# Editing a nanobody against human CEMIP

An arginine on a short helix of the target, a domain of human CEMIP (UniProt Q8WUJ3), lay at the heart of the modelled site. It offered a binder both a charged tip to pair with and a hydrocarbon stem to lean against.

Target sequence: NDFAYIEVDGKKYPSSEDGIQVVVIDGNQGRVVSHTSFRNSILQGIPWQLFNYVATIPDNSIVLMASKGRYVSRGPWTRVLEKLGADRGLKLKEQMAFVGFKGSFRPIWVTLDTEDHKAKIFQVVPIPVVKKKKL

Starting nanobody: QVQLVESGGGLVQPGGSLRLSCAASGFTFSDHDMSWVRQAPGKGPEWIAYIYDSGDTARDDSTKGRFTISRDNAKNTLYLQMTSLKPEDTALYYCARGWSEKSLHDVRGPGTQVTVSS

Predicted complex (target, then binder):
């Protein structure tokens, strides 16, 4: 298996509201091509904006998602995680981090980590995207 | 023409039951996830229950298991079985189309009113 390795340390993506952050990485070159956030008002109900966004992500993309603050941890939006490789029916806790993949297969590195820990405890999810050498 | 039409609402006493129906037409019903959403006066929409195209379901814990979503793909119909109804369940209930591999359009019905009062 080829894994892409992407380091995100040192680069911060601004967020002003509780919800979900999404970073899309081109799986061929390992470059970040998109950063978008979805606030709780979008995640409630039927989140067409999020559904449309995910539907337009190119195949062979690595998709990183992480919770921000007290996010909507339930509802139809979580269907997106399944489309990006998460197991169906998982229940999200107070924090979540996700490394997913848009494509016709599910790489072994697709990972969902969800915990009830305080916001100061982060979840480090390895992203083995093999477009860059590991040290 | 894509259409969703709800029925089965009405006035019911606390502790009572209702079964809501949602008739779908103009699209391939079995290809879509479906959901029920409610909206009380002066409040934003509130997701109640979600059913996958596979028939698997997810529910909001706030209903504490009192509401059950189901679908009959042969009849193009979505259902919501409501039990142990409380005055705070009073709202307009509407069905909405969820995720689909083939469609990105927001489709929802006009809703059916449920009123729980003595």
């Amino acid at each position: 298996n080829d894994f892409a390795y992407i380091e995100v340390d040192g680069k911060k993506y601004p967020s002003s509201e509780d919800g979900i952050q999404v970073v899309v990485i081109d799986g061929n070159q390992g470059r970040v091509v998109s950063h978008t956030s979805f606030r709780n008002s979008i995640l409630q109900g039927i989140p067409w904006q999020l559904f449309n966004y995910v539907a337009t992500i190119p195949d062979n993309s690595i998709v990183l998602m992480a919770s921000k603050g007290r996010y909507v941890s339930r509802g139809p939006w979580t269907r997106v995680l399944e489309k990006l490789g998460a197991d169906r029916g998982l229940k999200l806790k107070e924090q979540m981090a996700f490394v997913g993949f848009k494509g016709s297969f599910r790489p072994i590195w697709v990972t969902l980590d969800t915990e009830d820990h305080k916001a100061k405890i982060f979840q480090v999810v390895p992203i083995p995207v093999v477009k860059k050498k590991k040290l | 023409q894509v259409q969703l039409v709800e029925s089965g609402g009405g006035l019911v006493q606390p502790g009572g039951s209702l079964r809501l129906s949602c008739a779908a037409s103009g699209f391939t019903f079995s290809d879509h996830d479906m959901s029920w959403v409610r909206q009380a006066p002066g409040k934003g929409p509130e997701w109640i229950a979600y059913i996958y195209d596979s028939g698997d379901t997810a529910r909001d814990d706030s209903t504490k298991g009192r509401f059950t979503i189901s679908r009959d793909n042969a009849k193009n119909t979505l259902y919501l079985q409501m039990t142990s109804l409380k005055p705070e369940d009073t709202a307009l209930y509407y069905c909405a189309r969820g995720w689909s591999e083939k469609s990105l359009h927001d489709v929802r019905g006009p809703g059916t009113q449920v009123t729980v009062s003595s």

Every structure and binding outcome here was computed, and none was measured. Residues are numbered sequentially along each chain, not by an antibody scheme.

That arginine, the target's R79, initially formed salt bridges with the binder's D33 and D53 and lay against its Y52 and W99. Each mutant carried one edit to the running best, which at first was the starting nanobody.

## Y50A

The Y50A mutant was predicted to lose much of its affinity. In the binder's CDR2, Y50 had rested on the target's P76, whereas with alanine the complex could not be modelled reliably. Aromatic rings stack well against proline, and a methyl group probably left too little surface to do the same job. The tyrosine stayed.

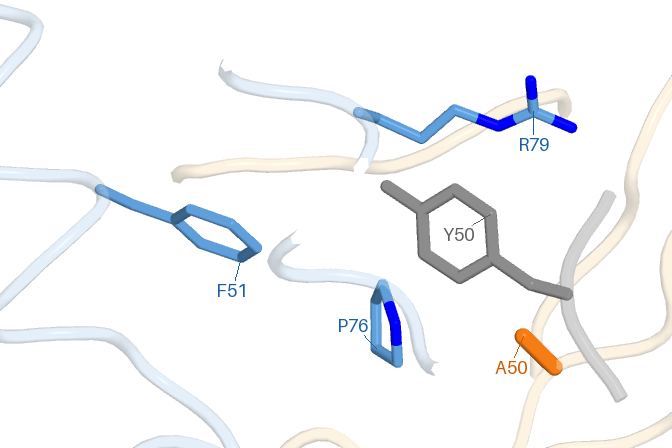
Y50A is shown near the target's F51, P76 and R79, with the old side chain gray, the new one orange and target residues blue. The close-ups each come from a single predicted structure, whose polar contacts are dashed; the text counts only contacts that most of the models share.

## S35I

With S35I, the modelled association with the target improved. The binder's S35, in CDR1, had only grazed the target's I46, while isoleucine settled against the target's P76. Elsewhere, the binder's P45, A96 and W99 picked up the target's G45, I46 and V80, respectively, although its S54 lost a hydrogen bond to the target's R88. A larger, nonpolar side chain plausibly filled space that serine had left open. S35I was carried forward.

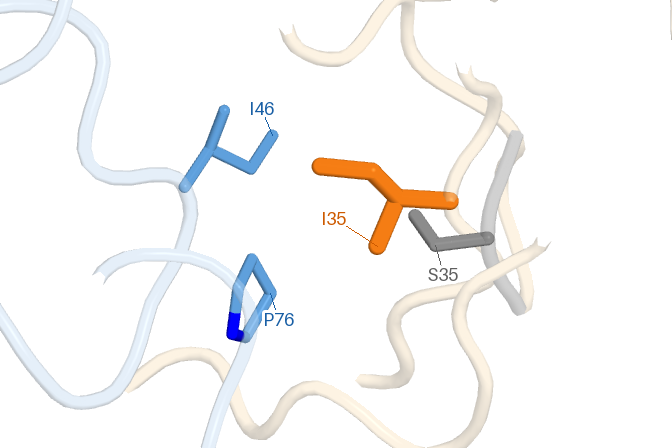
S35I is shown with the target's I46 and P76.

## L104F

L104F left the binder about as sticky toward the target in the prediction. The CDR3 leucine had lain against the target's N52, which phenylalanine only brushed, and the binder's framework W47 lost its packing against the target's R74. An aromatic ring alone apparently added little here, and the edit was not kept.

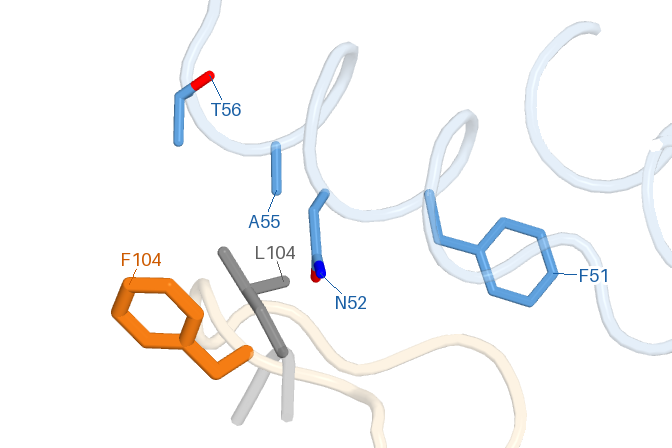
L104F is shown with the target's F51, N52, A55 and T56.

## L104W

Under L104W, predicted binding was worse. Where leucine had simply rested on the target's N52, tryptophan made backbone hydrogen bonds with W48 and N52 and reached A55 and T56. The binder's E46 and W47 also met the target's Q44, but its V37 left the target's I46. The bulky indole may have shifted the whole binder, so new contacts need not have meant a better fit. Leucine stayed.

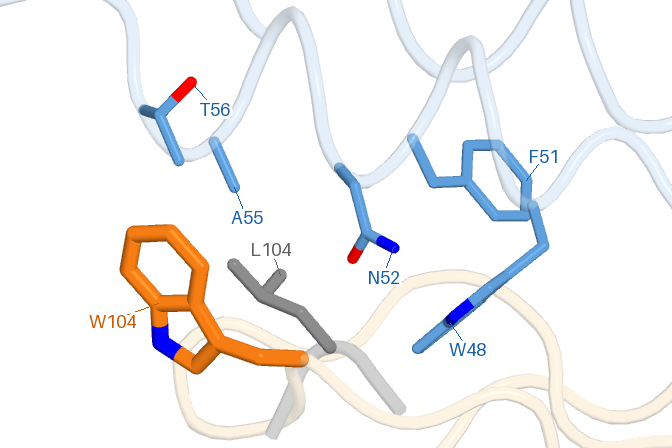
L104W is shown with the target's W48, F51, N52, A55 and T56.

## D56Q

In the D56Q mutant, computed recognition of the target roughly equalled that of the running best. The binder's D56, in CDR2, had formed a salt bridge with the target's R88, and neutral glutamine lay alongside that arginine instead. The binder's D53 regained its starting salt bridge with the target's R79, while the packing that S35I had brought to other positions disappeared. Either the charge mattered little or these changes cancelled. The edit was set aside.

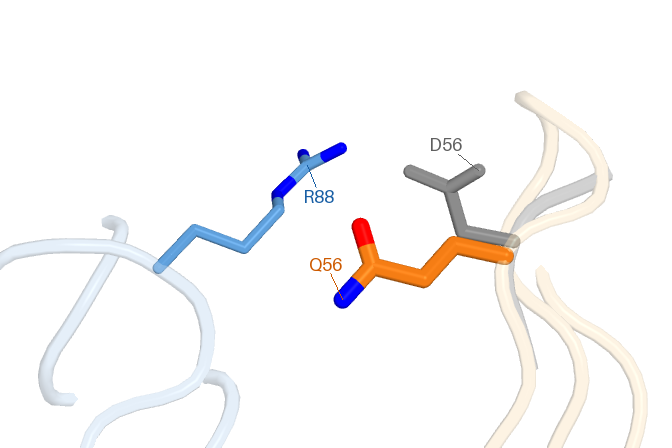
D56Q is shown with the target's R88.

## L104Y

For L104Y, the predicted result was a gain in binding over the running best. Leucine's packing on the target's N52 gave way to a backbone hydrogen bond with that residue, and the tyrosine leaned on the target's W48. The binder's W47 again parted from the target's R74.

Since phenylalanine had changed little and tryptophan had hurt, the position seemed to suit a medium-sized ring with a polar tip, although no contact was traced specifically to the hydroxyl. L104Y joined S35I in the running best.

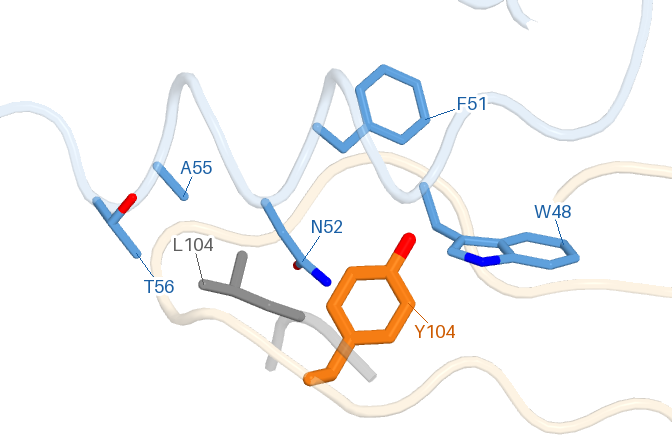
L104Y is shown with the target's W48, F51, N52, A55 and T56.

## A58Q

The A58Q mutant lost predicted affinity. The binder's A58, in CDR2, had made no stable contact, and glutamine only skimmed the target's G75, T78 and E82. Despite some gains elsewhere, hydrogen bonds from the binder's Y104 and D106 to the target's N52 and W48 were lost. The amide may have given up water without finding a firm partner. Alanine stayed.

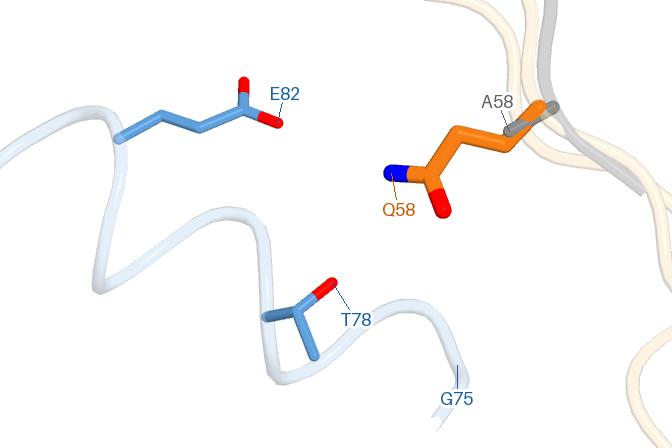
A58Q is shown with the target's G75, T78 and E82.

## Y50I

With Y50I, the computed association deteriorated sharply. The binder's Y50 had by now been lying against both P76 and R79 of the target, and isoleucine yielded no trustworthy arrangement of the complex. Hydrophobicity alone seemed insufficient, perhaps because a short, branched side chain could not replace a flat ring. The edit was dropped.

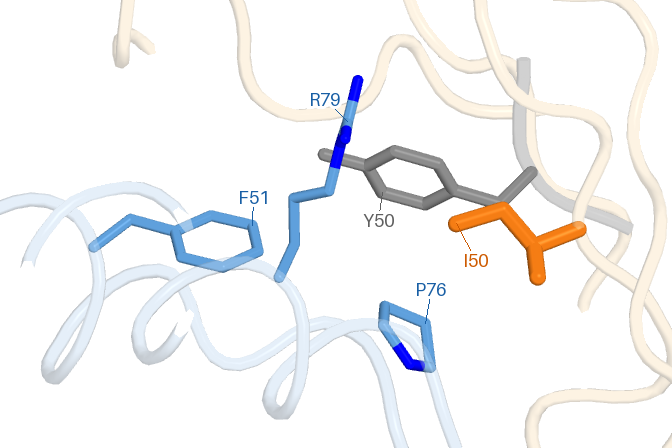
Y50I is shown with the target's F51, P76 and R79.

## A58L

A58L probably made the binder less sticky toward the target in the model. Unlike alanine, leucine reached the target's G75, P76 and T78, but only glancingly. The same CDR3 hydrogen bonds vanished as with glutamine, and the binder's Y104 came off the target's W48. Leucine's forked end may have fitted awkwardly, and the running best was unchanged.

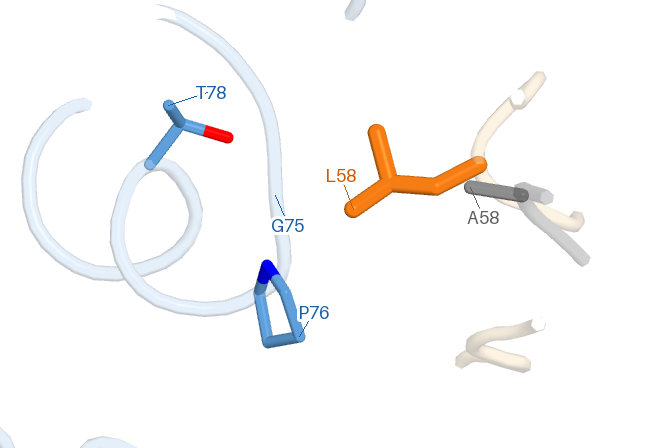
A58L is shown with the target's G75, P76 and T78.

## A58M

Under A58M, predicted binding was better. Methionine nestled against the target's G75 and P76, which alanine had not engaged, and contacts elsewhere were undisturbed. Glycine exposes its backbone and proline presents a nonpolar ring. An unbranched, flexible chain could presumably follow that surface more closely than the forked ends of leucine or glutamine. A58M was carried forward with S35I and L104Y.

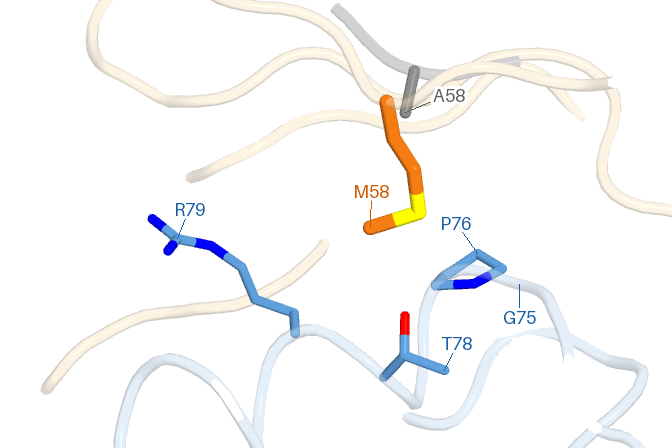
A58M is shown with the target's G75, P76, T78 and R79.

## M58K

In the M58K mutant, modelled recognition was about level with that of the running best. Lysine exchanged methionine's packing on the target's G75 and P76 for a hydrogen bond to T78. The binder's S103 and H105 met the target's N52 and W48, while its D106 lost the hydrogen bond to W48. Lysine is also long and unbranched, which suggested that shape mattered more than charge here. Methionine was retained.

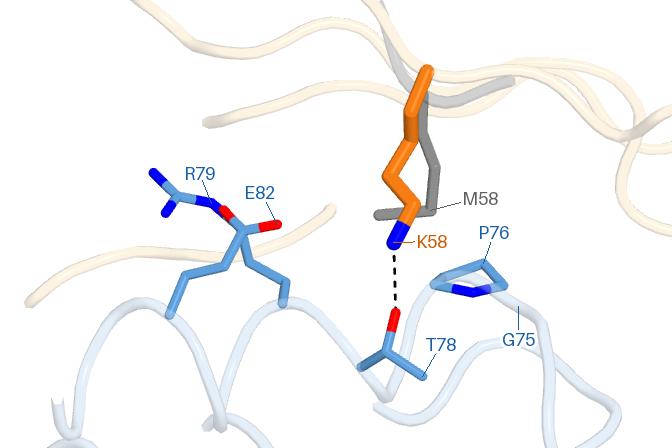
M58K is shown with the target's G75, P76, T78, R79 and E82.

## D33V

For D33V, the predicted result was a large loss of binding relative to the running best. The binder's D33, in CDR1, had formed a salt bridge with the target's R79, and with valine the binder found no dependable placement. Valine can neither balance a charge nor accept a side-chain hydrogen bond, so the arginine was probably left without an important partner. Aspartate stayed.

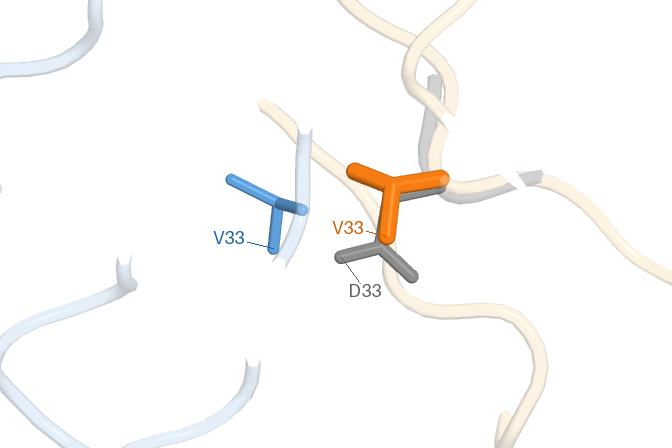
D33V is shown with the old binder laid onto the new pose and the target's own V33 drawn.

## Y50W

The Y50W mutant suffered a large drop in predicted affinity. Tyrosine had spanned the target's F51, P76 and R79, whereas tryptophan sat on G75 and P76. The binder's framework gained contacts with the target's Q44, G45 and R74, but its W99 and Y104 came away from the target's V54 and W48. The larger ring may have tipped CDR3 off that helix. Together with alanine and isoleucine, this pointed to a need for tyrosine's particular size and shape, and the edit was discarded.

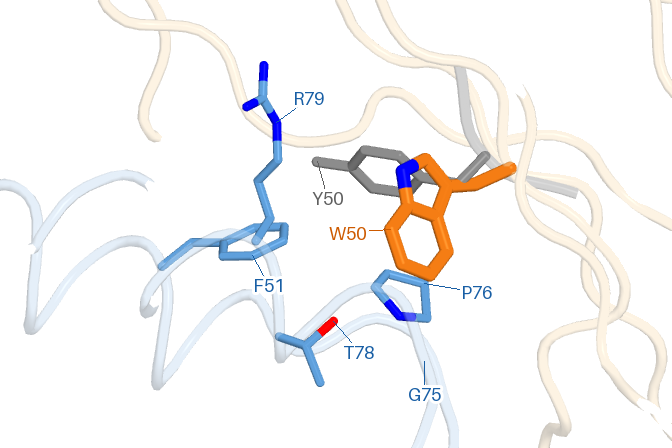
Y50W is shown with the target's F51, G75, P76, T78 and R79.

## Y104R

With Y104R, the modelled association weakened. Tyrosine had leaned on the target's W48 and made a backbone hydrogen bond with N52, while arginine merely grazed N52. The binder's D106 also lost its hydrogen bond to W48. New contacts around the target's Q44 to I46 apparently did not make up for the missing ring, and tyrosine was kept.

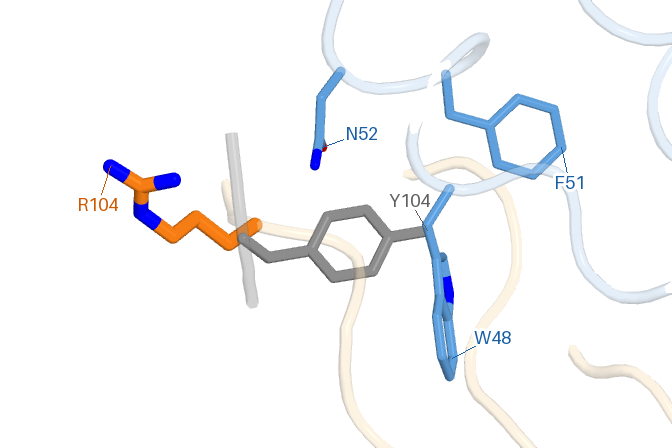
Y104R is shown with the target's W48, F51 and N52.

## The best design: S35I, A58M and L104Y

The overall best carried S35I, A58M and L104Y. It was predicted to bind far better than the start, with moderate confidence in the modelled interface.

Final sequence: QVQLVESGGGLVQPGGSLRLSCAASGFTFSDHDMIWVRQAPGKGPEWIAYIYDSGDTMRDDSTKGRFTISRDNAKNTLYLQMTSLKPEDTALYYCARGWSEKSYHDVRGPGTQVTVSS

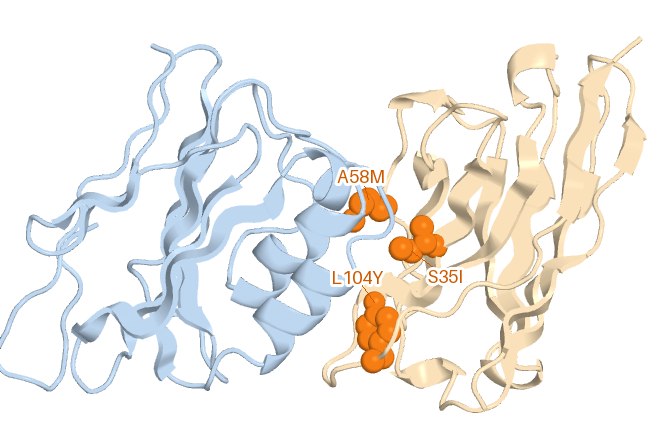
The final complex is shown with the target pale blue, the binder pale orange and the side chains that differ from the start as orange spheres.

## What this target wanted from a binder

The predictions favored a binder that surrounded the target's R79 and P76, with aspartate at binder position 33, tyrosine at 50, nonpolar isoleucine at 35 and a long, unbranched side chain at 58. Tyrosine at 104 best suited the helix bearing the target's W48 and N52. The binder's Y52, W99, E101 and D106 also lined the interface, though no mutant tested them, while the charge at 56 appeared dispensable.

The predictions argued against a nonpolar replacement for the acid at 33, smaller or larger substitutes for Y50, fork-ended side chains at 58, and tryptophan or arginine at 104. Above all, they favored filling space beside the target's P76 while leaving the binder's CDR3 seated against the target's W48.